# Design review: a minibinder against an RNA-binding protein

The target is an RNA-binding protein, or possibly one domain of it.

Target sequence: MSLSQAQKKAFRSIGHYLNPVVTVSENGVSDNLLAELGRALNDHELIKVKLALPERDDRTAMLEELINDSQAELVQSIGKTALLYRPNPKGNPKLSNIKRFENHHGRR

Starting binder: PSREEIIIFVDTFFDDAPEEALESIKRDLLDIAERNPGLSPAELAAAFAEYLKRRFPPEMRSEIEDFREEFAEFFSQ

Here is the predicted structure of the unmutated complex.
């Protein structure tokens, strides 16, 4: 199931304050990097990744690889930065970037 | 788009640039936006790209076109 546009907008607001959890460089994608990505998604659900590659075509291809391997949904891609989302309902909500800040009713 | 939205997009897109150089660029892009309040996101992106072509060497032209496309797409939603 894909995120609605309203959900993506909310997640972009949260993602603005995130630091990248992984950085992909010219050395490419290793099995260790994919394992880190998977653990970060399992724990945090919404994560920021850095694509430290100089060419846009290389960044696009790499991002598609990361999405395919992790089954995450792309929330945002700007320049060398991307936000990825994969829900884990059975995870620890205290680790989730979506759930750990349960101030969603701070109206006014 | 608002001033703050432009600043955040530019900071994110050019996250590797020296801060002093990027401050000058952000100021000029905000001036362009303020002087042209009726432009669509695509038209504003094009105006920004023309400015950036004057500030950066020619080898940056592909990255500037990437900026134009991404800016236009991002703020058209």

Every structure and outcome described here comes from computational prediction, not from measurement.

## 1. T12Q and F13Y

Both mutations fall in binder helix 1, where Thr12 rests on target Ile78 and Phe13 covers target Ile78 and Gly79. The variant ranks worse, so the starting design remains the baseline. Gln12 adds hydrogen bonds to target Lys48, Gln76 and Thr81, and both positions keep their packing. The contacts do not explain the drop, and neither mutation can be blamed alone.

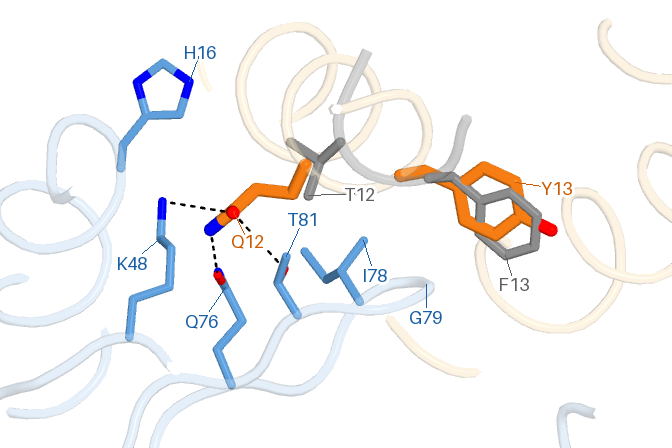
T12Q and F13Y near target Lys48, Gln76, Ile78 and Thr81, with old side chains in gray, new ones in orange and target residues in blue. Each close-up shows one of several predicted models, with close polar atoms joined by dashes; the text follows the consensus of the predictions, so the two can differ.

## 2. T12F

Binder Thr12, which touches target Ile78, becomes a large aromatic residue. The ranking is about the same, and the baseline stands. Phe12 spreads across target Gly15, His16, Lys48, Gln76, Ile78 and Leu83. The site evidently has room for a ring, but more contact alone seems to bring little benefit.

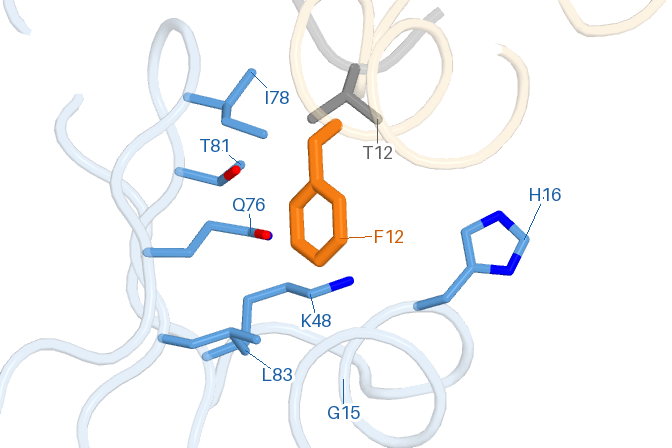
T12F among target Gly15, His16, Lys48, Gln76, Ile78 and Leu83.

## 3. D15W and D66E

Binder Asp15, in a loop, forms a salt bridge with target Lys50, and Asp66 in binder helix 4 forms one with target Arg56. Replacing both ranks worse, and neither change is kept. Trp15 trades its salt bridge for contact with target Pro20 and Thr81. Glu66 still touches target Arg56 but pairs with Arg59. The lost charge pair at Lys50 is a plausible cost, though it is not isolated.

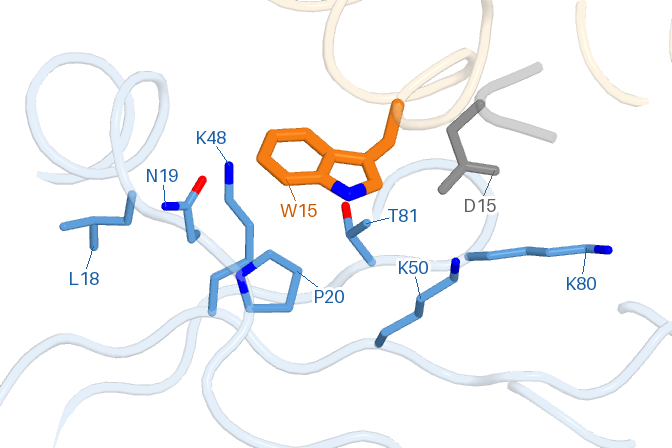
D15W beside target Pro20, Lys50 and Thr81.

## 4. T12E

An acid replaces binder Thr12, whose only partner is target Ile78. This variant ranks better and becomes the baseline. Glu12 keeps that contact, forms a salt bridge with target Lys48 and hydrogen-bonds to target His16 and Thr81. Glutamate probably suits the site because its methylene groups can lie against the isoleucine while its carboxylate reaches the lysine.

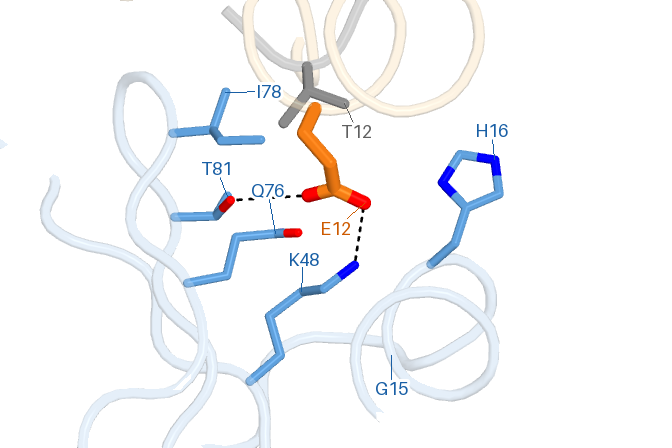
T12E with target His16, Lys48, Ile78 and Thr81.

## 5. E12L

Leucine takes the place of binder Glu12, which engages target His16, Lys48, Ile78 and Thr81. The result ranks worse, so glutamate stays. Of those partners, Leu12 retains only Ile78. This suggests that nonpolar packing cannot stand in for the salt bridge and hydrogen bonds.

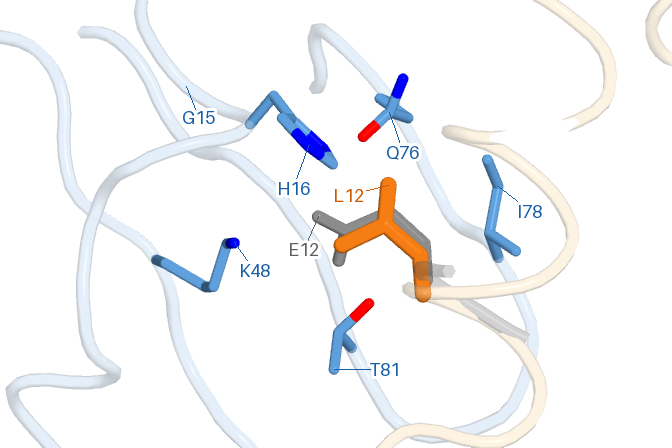
E12L facing target His16, Lys48, Ile78 and Thr81.

## 6. F13L

Binder Phe13 lies over target Ile78 and Gly79, and this mutation swaps its ring for a branched chain. The variant ranks far worse and is dropped. Leu13 reaches Ile78 but not Gly79. The binder also loses the hydrogen bond from Glu12 to target His16 and the salt bridge from Asp16 to target Lys50. Glycine leaves its backbone exposed, and a flat ring there probably helps seat the neighboring binder residues.

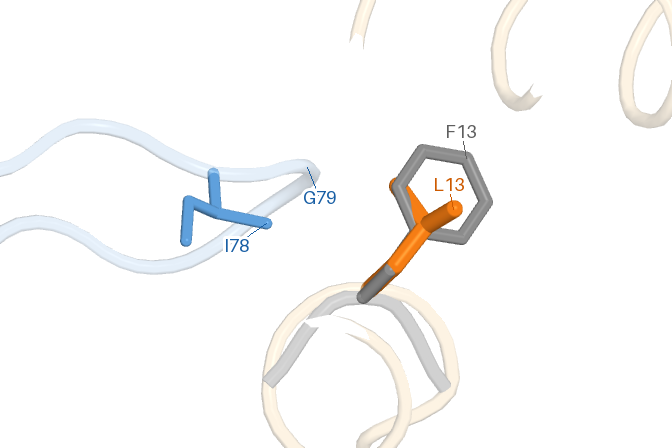
F13L against target Ile78 and Gly79.

## 7. E12N and F13Y

Binder Glu12, the partner of target His16, Lys48, Ile78 and Thr81, becomes a shorter amide, while binder Phe13 gains a hydroxyl over target Ile78 and Gly79. Together they rank worse, leaving the baseline unchanged. Asn12 touches Ile78 and hydrogen-bonds only to Lys48, and Tyr13 keeps the ring's contacts. The missing charge is a likely cause, although the tyrosine may contribute.

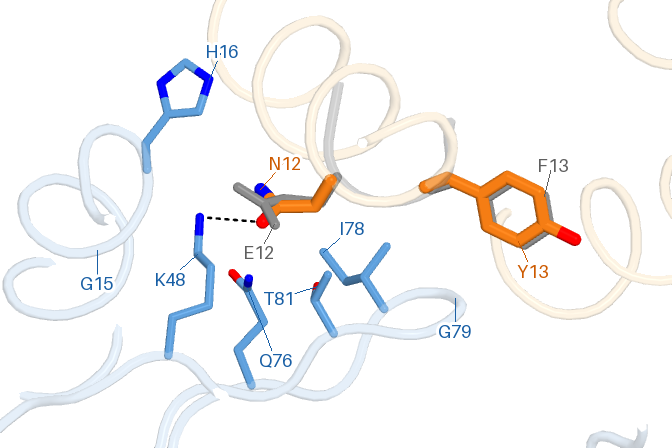
E12N and F13Y near target Lys48, Ile78, Gly79 and Thr81.

## 8. E12V

This mutation puts a short, branched side chain at binder Glu12, which contacts target His16, Lys48, Ile78 and Thr81. It ranks worse and is not carried forward. Val12 touches only Ile78, and binder Ile8 loses contact with target His16. As with leucine, the loss of polar interactions probably accounts for the result.

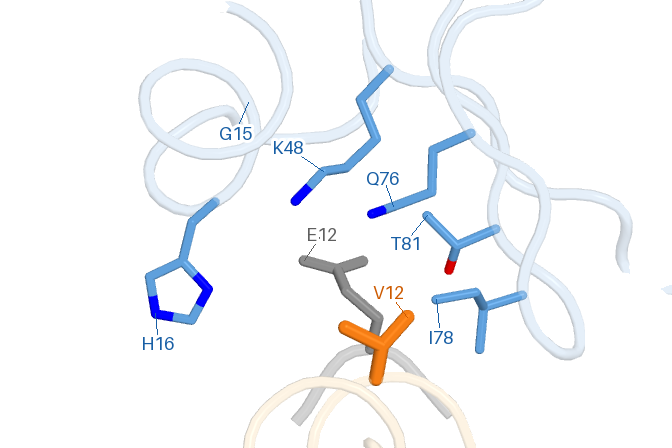
E12V beside target His16, Lys48, Ile78 and Thr81.

## 9. E5D and E70D

Two binder glutamates each lose a methylene group. Glu5 in helix 1 only grazes target Lys9, whereas Glu70 in helix 4 pairs with target Arg56 and hydrogen-bonds to the target backbone at Gly79. The variant ranks better, and both mutations enter the baseline.

Asp5 has no lasting contact, and Asp70 keeps both interactions. Binder Asp66 and Glu69 now lie against target Arg56, and Asp66 gains a salt bridge to target Arg59. A shorter acid at position 70 may draw helix 4 closer, but this variant does not separate the two mutations.

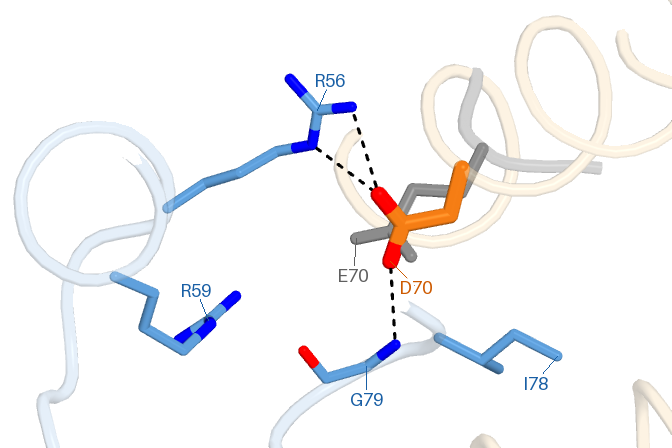
E70D with target Arg56, Arg59, Ile78 and Gly79.

## 10. E12G and F13Y

Binder Glu12 gives up the side chain that meets target Lys48, Ile78 and Thr81, and binder Phe13, on target Ile78 and Gly79, becomes tyrosine. This combination ranks far worse and is discarded. The binder shifts on the target: Gly12 makes a backbone-to-backbone hydrogen bond with target Lys80, and binder Asp70 loses its bond to Gly79, although Tyr13 keeps the ring's partners. Glycine plausibly removes an anchor and loosens the helix, but its share of the effect is unknown.

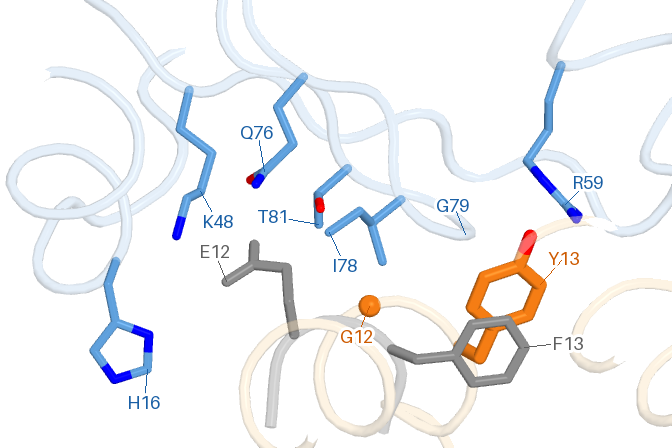
E12G and F13Y near target Lys48, Ile78, Gly79 and Thr81.

## 11. I8R and S62K

Positive charges replace binder Ile8, which touches target His16 from helix 1, and binder Ser62, which has no stable partner from its place in helix 4. The pair ranks better and joins the baseline. Arg8 stays against His16 and also touches and hydrogen-bonds to target Ser13. Lys62 forms a salt bridge with target Glu55. These long side chains seem to extend the interface to new polar partners, and either or both could supply the gain.

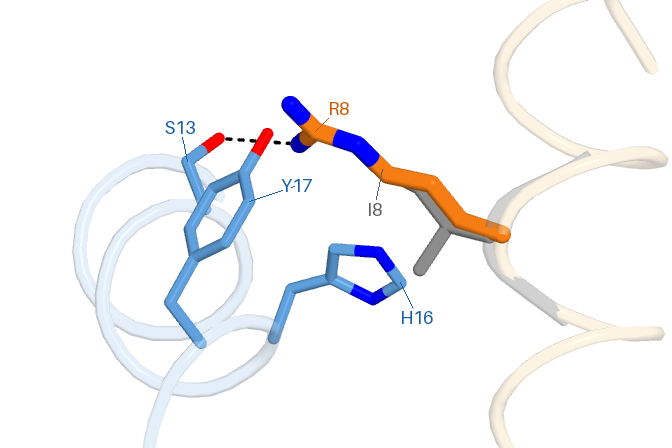
I8R alongside target Ser13, His16 and Tyr17.

## 12. E12Q

Binder Glu12, paired with target Lys48 and in contact with Ile78 and Thr81, becomes a neutral residue of nearly the same shape. The variant ranks worse, and Glu12 is retained. Gln12 has the same partners, but its link to Lys48 is a hydrogen bond instead of a salt bridge. This is the cleanest evidence that the charge itself matters here.

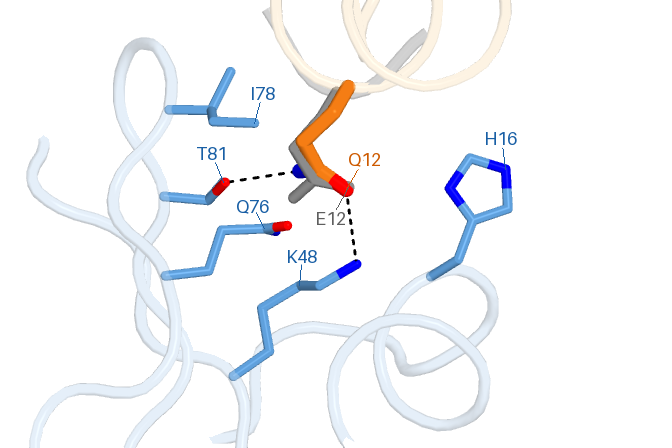
E12Q facing target Lys48, Ile78 and Thr81.

## 13. D66F and F74K

In binder helix 4, Asp66 touches target Arg56 and pairs with Arg59, while Phe74 lies on target Arg12, Gln76 and Ile78. With both mutated, the design ranks far worse, and the baseline holds. The prediction cannot place the binder reliably, so no new contacts can be read. Removing an acid near the arginines and replacing a packed ring with a positive charge could each be costly.

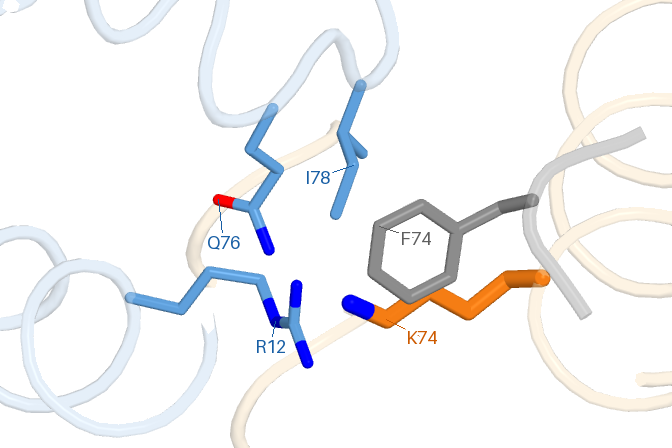
F74K with target Arg12, Gln76 and Ile78.

## 14. D11N and D70L

Two binder acids become neutral: Asp11, which touches target His16 from helix 1, and Asp70, which links target Arg56 and the Gly79 backbone. The variant ranks far worse and is set aside. Its placement is too uncertain to assign contacts. Leucine can make neither of Asp70's polar interactions, which makes D70L the likelier cause, but D11N is not tested alone.

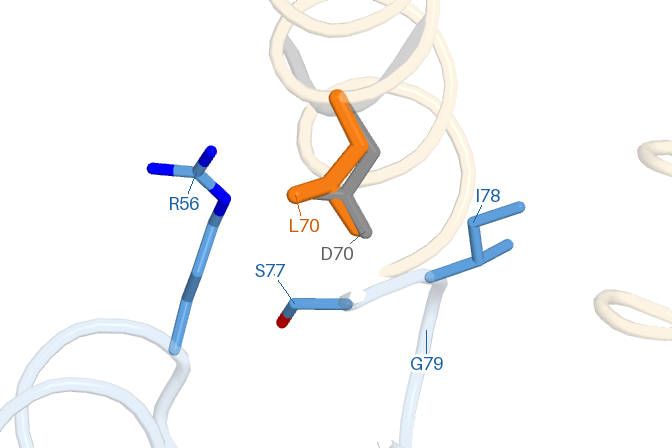
D70L laid onto the baseline's pose, near target Arg56, Ser77, Ile78 and Gly79.

## 15. E12D and D70E

Two binder acids exchange lengths: Glu12, at target Lys48, Ile78 and Thr81, and Asp70, at target Arg56 and Gly79. The exchange ranks worse and is not adopted. Asp12 stays on Ile78 and hydrogen-bonds to target His16 and Gln76, but loses Lys48 and Thr81. Glu70 keeps both partners, while binder Glu69 no longer packs against target Arg56, nor binder Phe74 against target Arg12. Since charge is unchanged, reach probably matters at one or both positions.

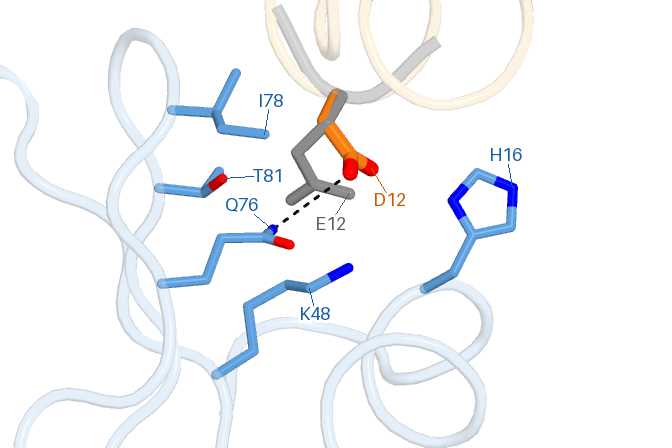
E12D among target His16, Lys48, Gln76, Ile78 and Thr81.

## 16. K62F and D66Y

Aromatic rings replace binder Lys62, which pairs with target Glu55, and binder Asp66, which touches target Arg56 and pairs with Arg59. This ranks far worse, so both charged residues stay. Phe62 finds no consistent partner, and Tyr66 lies against Arg56 and hydrogen-bonds to Glu55. Both salt bridges are gone, suggesting that this patch favors complementary charge over bulk.

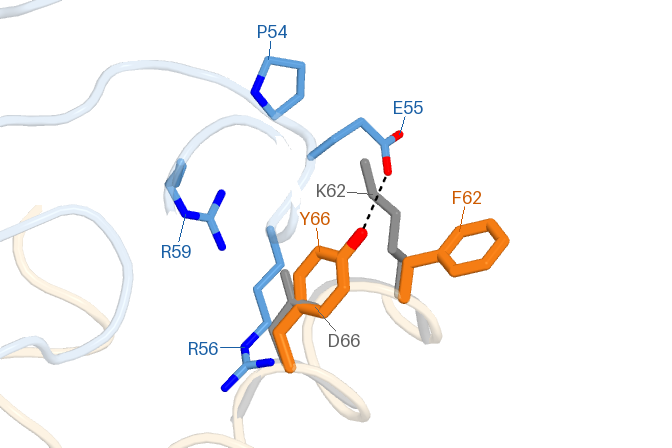
K62F and D66Y near target Pro54, Glu55, Arg56 and Arg59.

## 17. R8F and D70E

Binder Arg8, on target Ser13 and His16, becomes aromatic, and binder Asp70, at target Arg56 and Gly79, is lengthened. The variant ranks worse, and neither mutation is kept. Phe8 touches target His16 and Gln76 but loses Ser13. Glu70 retains its partners, yet binder Glu69 and Phe74 lose the same packing as in variant 15. That recurrence hints that the longer acid displaces helix 4, though the lost Ser13 bond may also count.

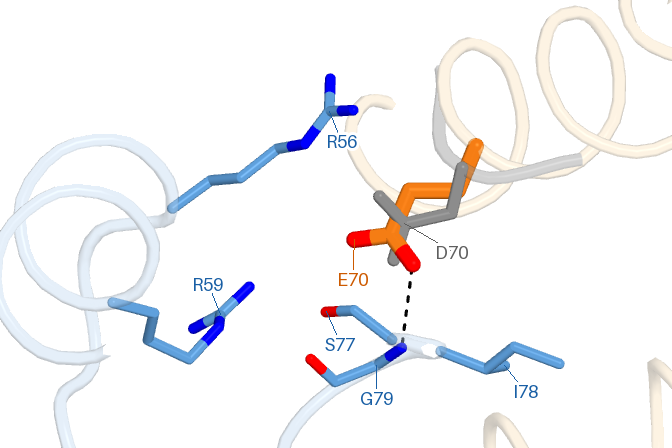
D70E beside target Arg56, Arg59, Ile78 and Gly79.

## The resulting design

The best design is variant 11, which carries E5D, I8R, T12E, S62K and E70D. It ranks far better than the starting binder, and its interface is predicted with confidence.

Final binder: PSREDIIRFVDEFFDDAPEEALESIKRDLLDIAERNPGLSPAELAAAFAEYLKRRFPPEMRKEIEDFREDFAEFFSQ

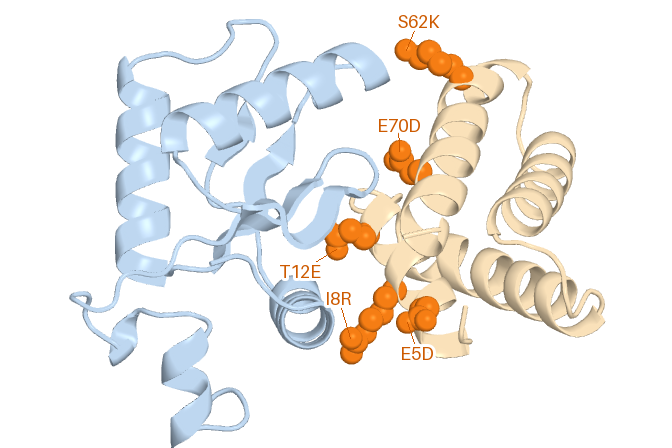
The whole final complex, with the target in pale blue, the binder in pale orange and side chains that differ from the start as orange spheres.

## What this target wants from a binder

The predictions favor aromatic packing around target Ile78, supplied by binder Phe9, Phe13 and Phe74. The evidence is strongest for Phe13, which also covers target Gly79. Beside it, binder position 12 does best with glutamate, which appears to have both the charge and the reach for target Lys48.

Around this center, the favored side chains are mostly acids. Binder Asp15 and Asp16 meet target Lys50, while binder Asp66, Glu69, Asp70 and Glu73 gather at target Arg56 and Arg59. Position 70 also bonds to the target backbone at Gly79, and aspartate seems preferable there, although it only ever changes alongside another residue. Binder Arg8 and Lys62, favored as a pair, reach target Ser13 and Glu55 respectively.

The predictions argue against leucine at binder position 13 and against neutral replacements for Glu12. On the less direct evidence of paired mutations, they also discourage removing the charges at binder positions 15, 62, 66 and 70, or replacing Phe74 with lysine. Tyr13 appears only in variants that rank worse, but is never tested alone. Overall, the modelled interface gains more from well-placed charges around an intact aromatic center than from added bulk.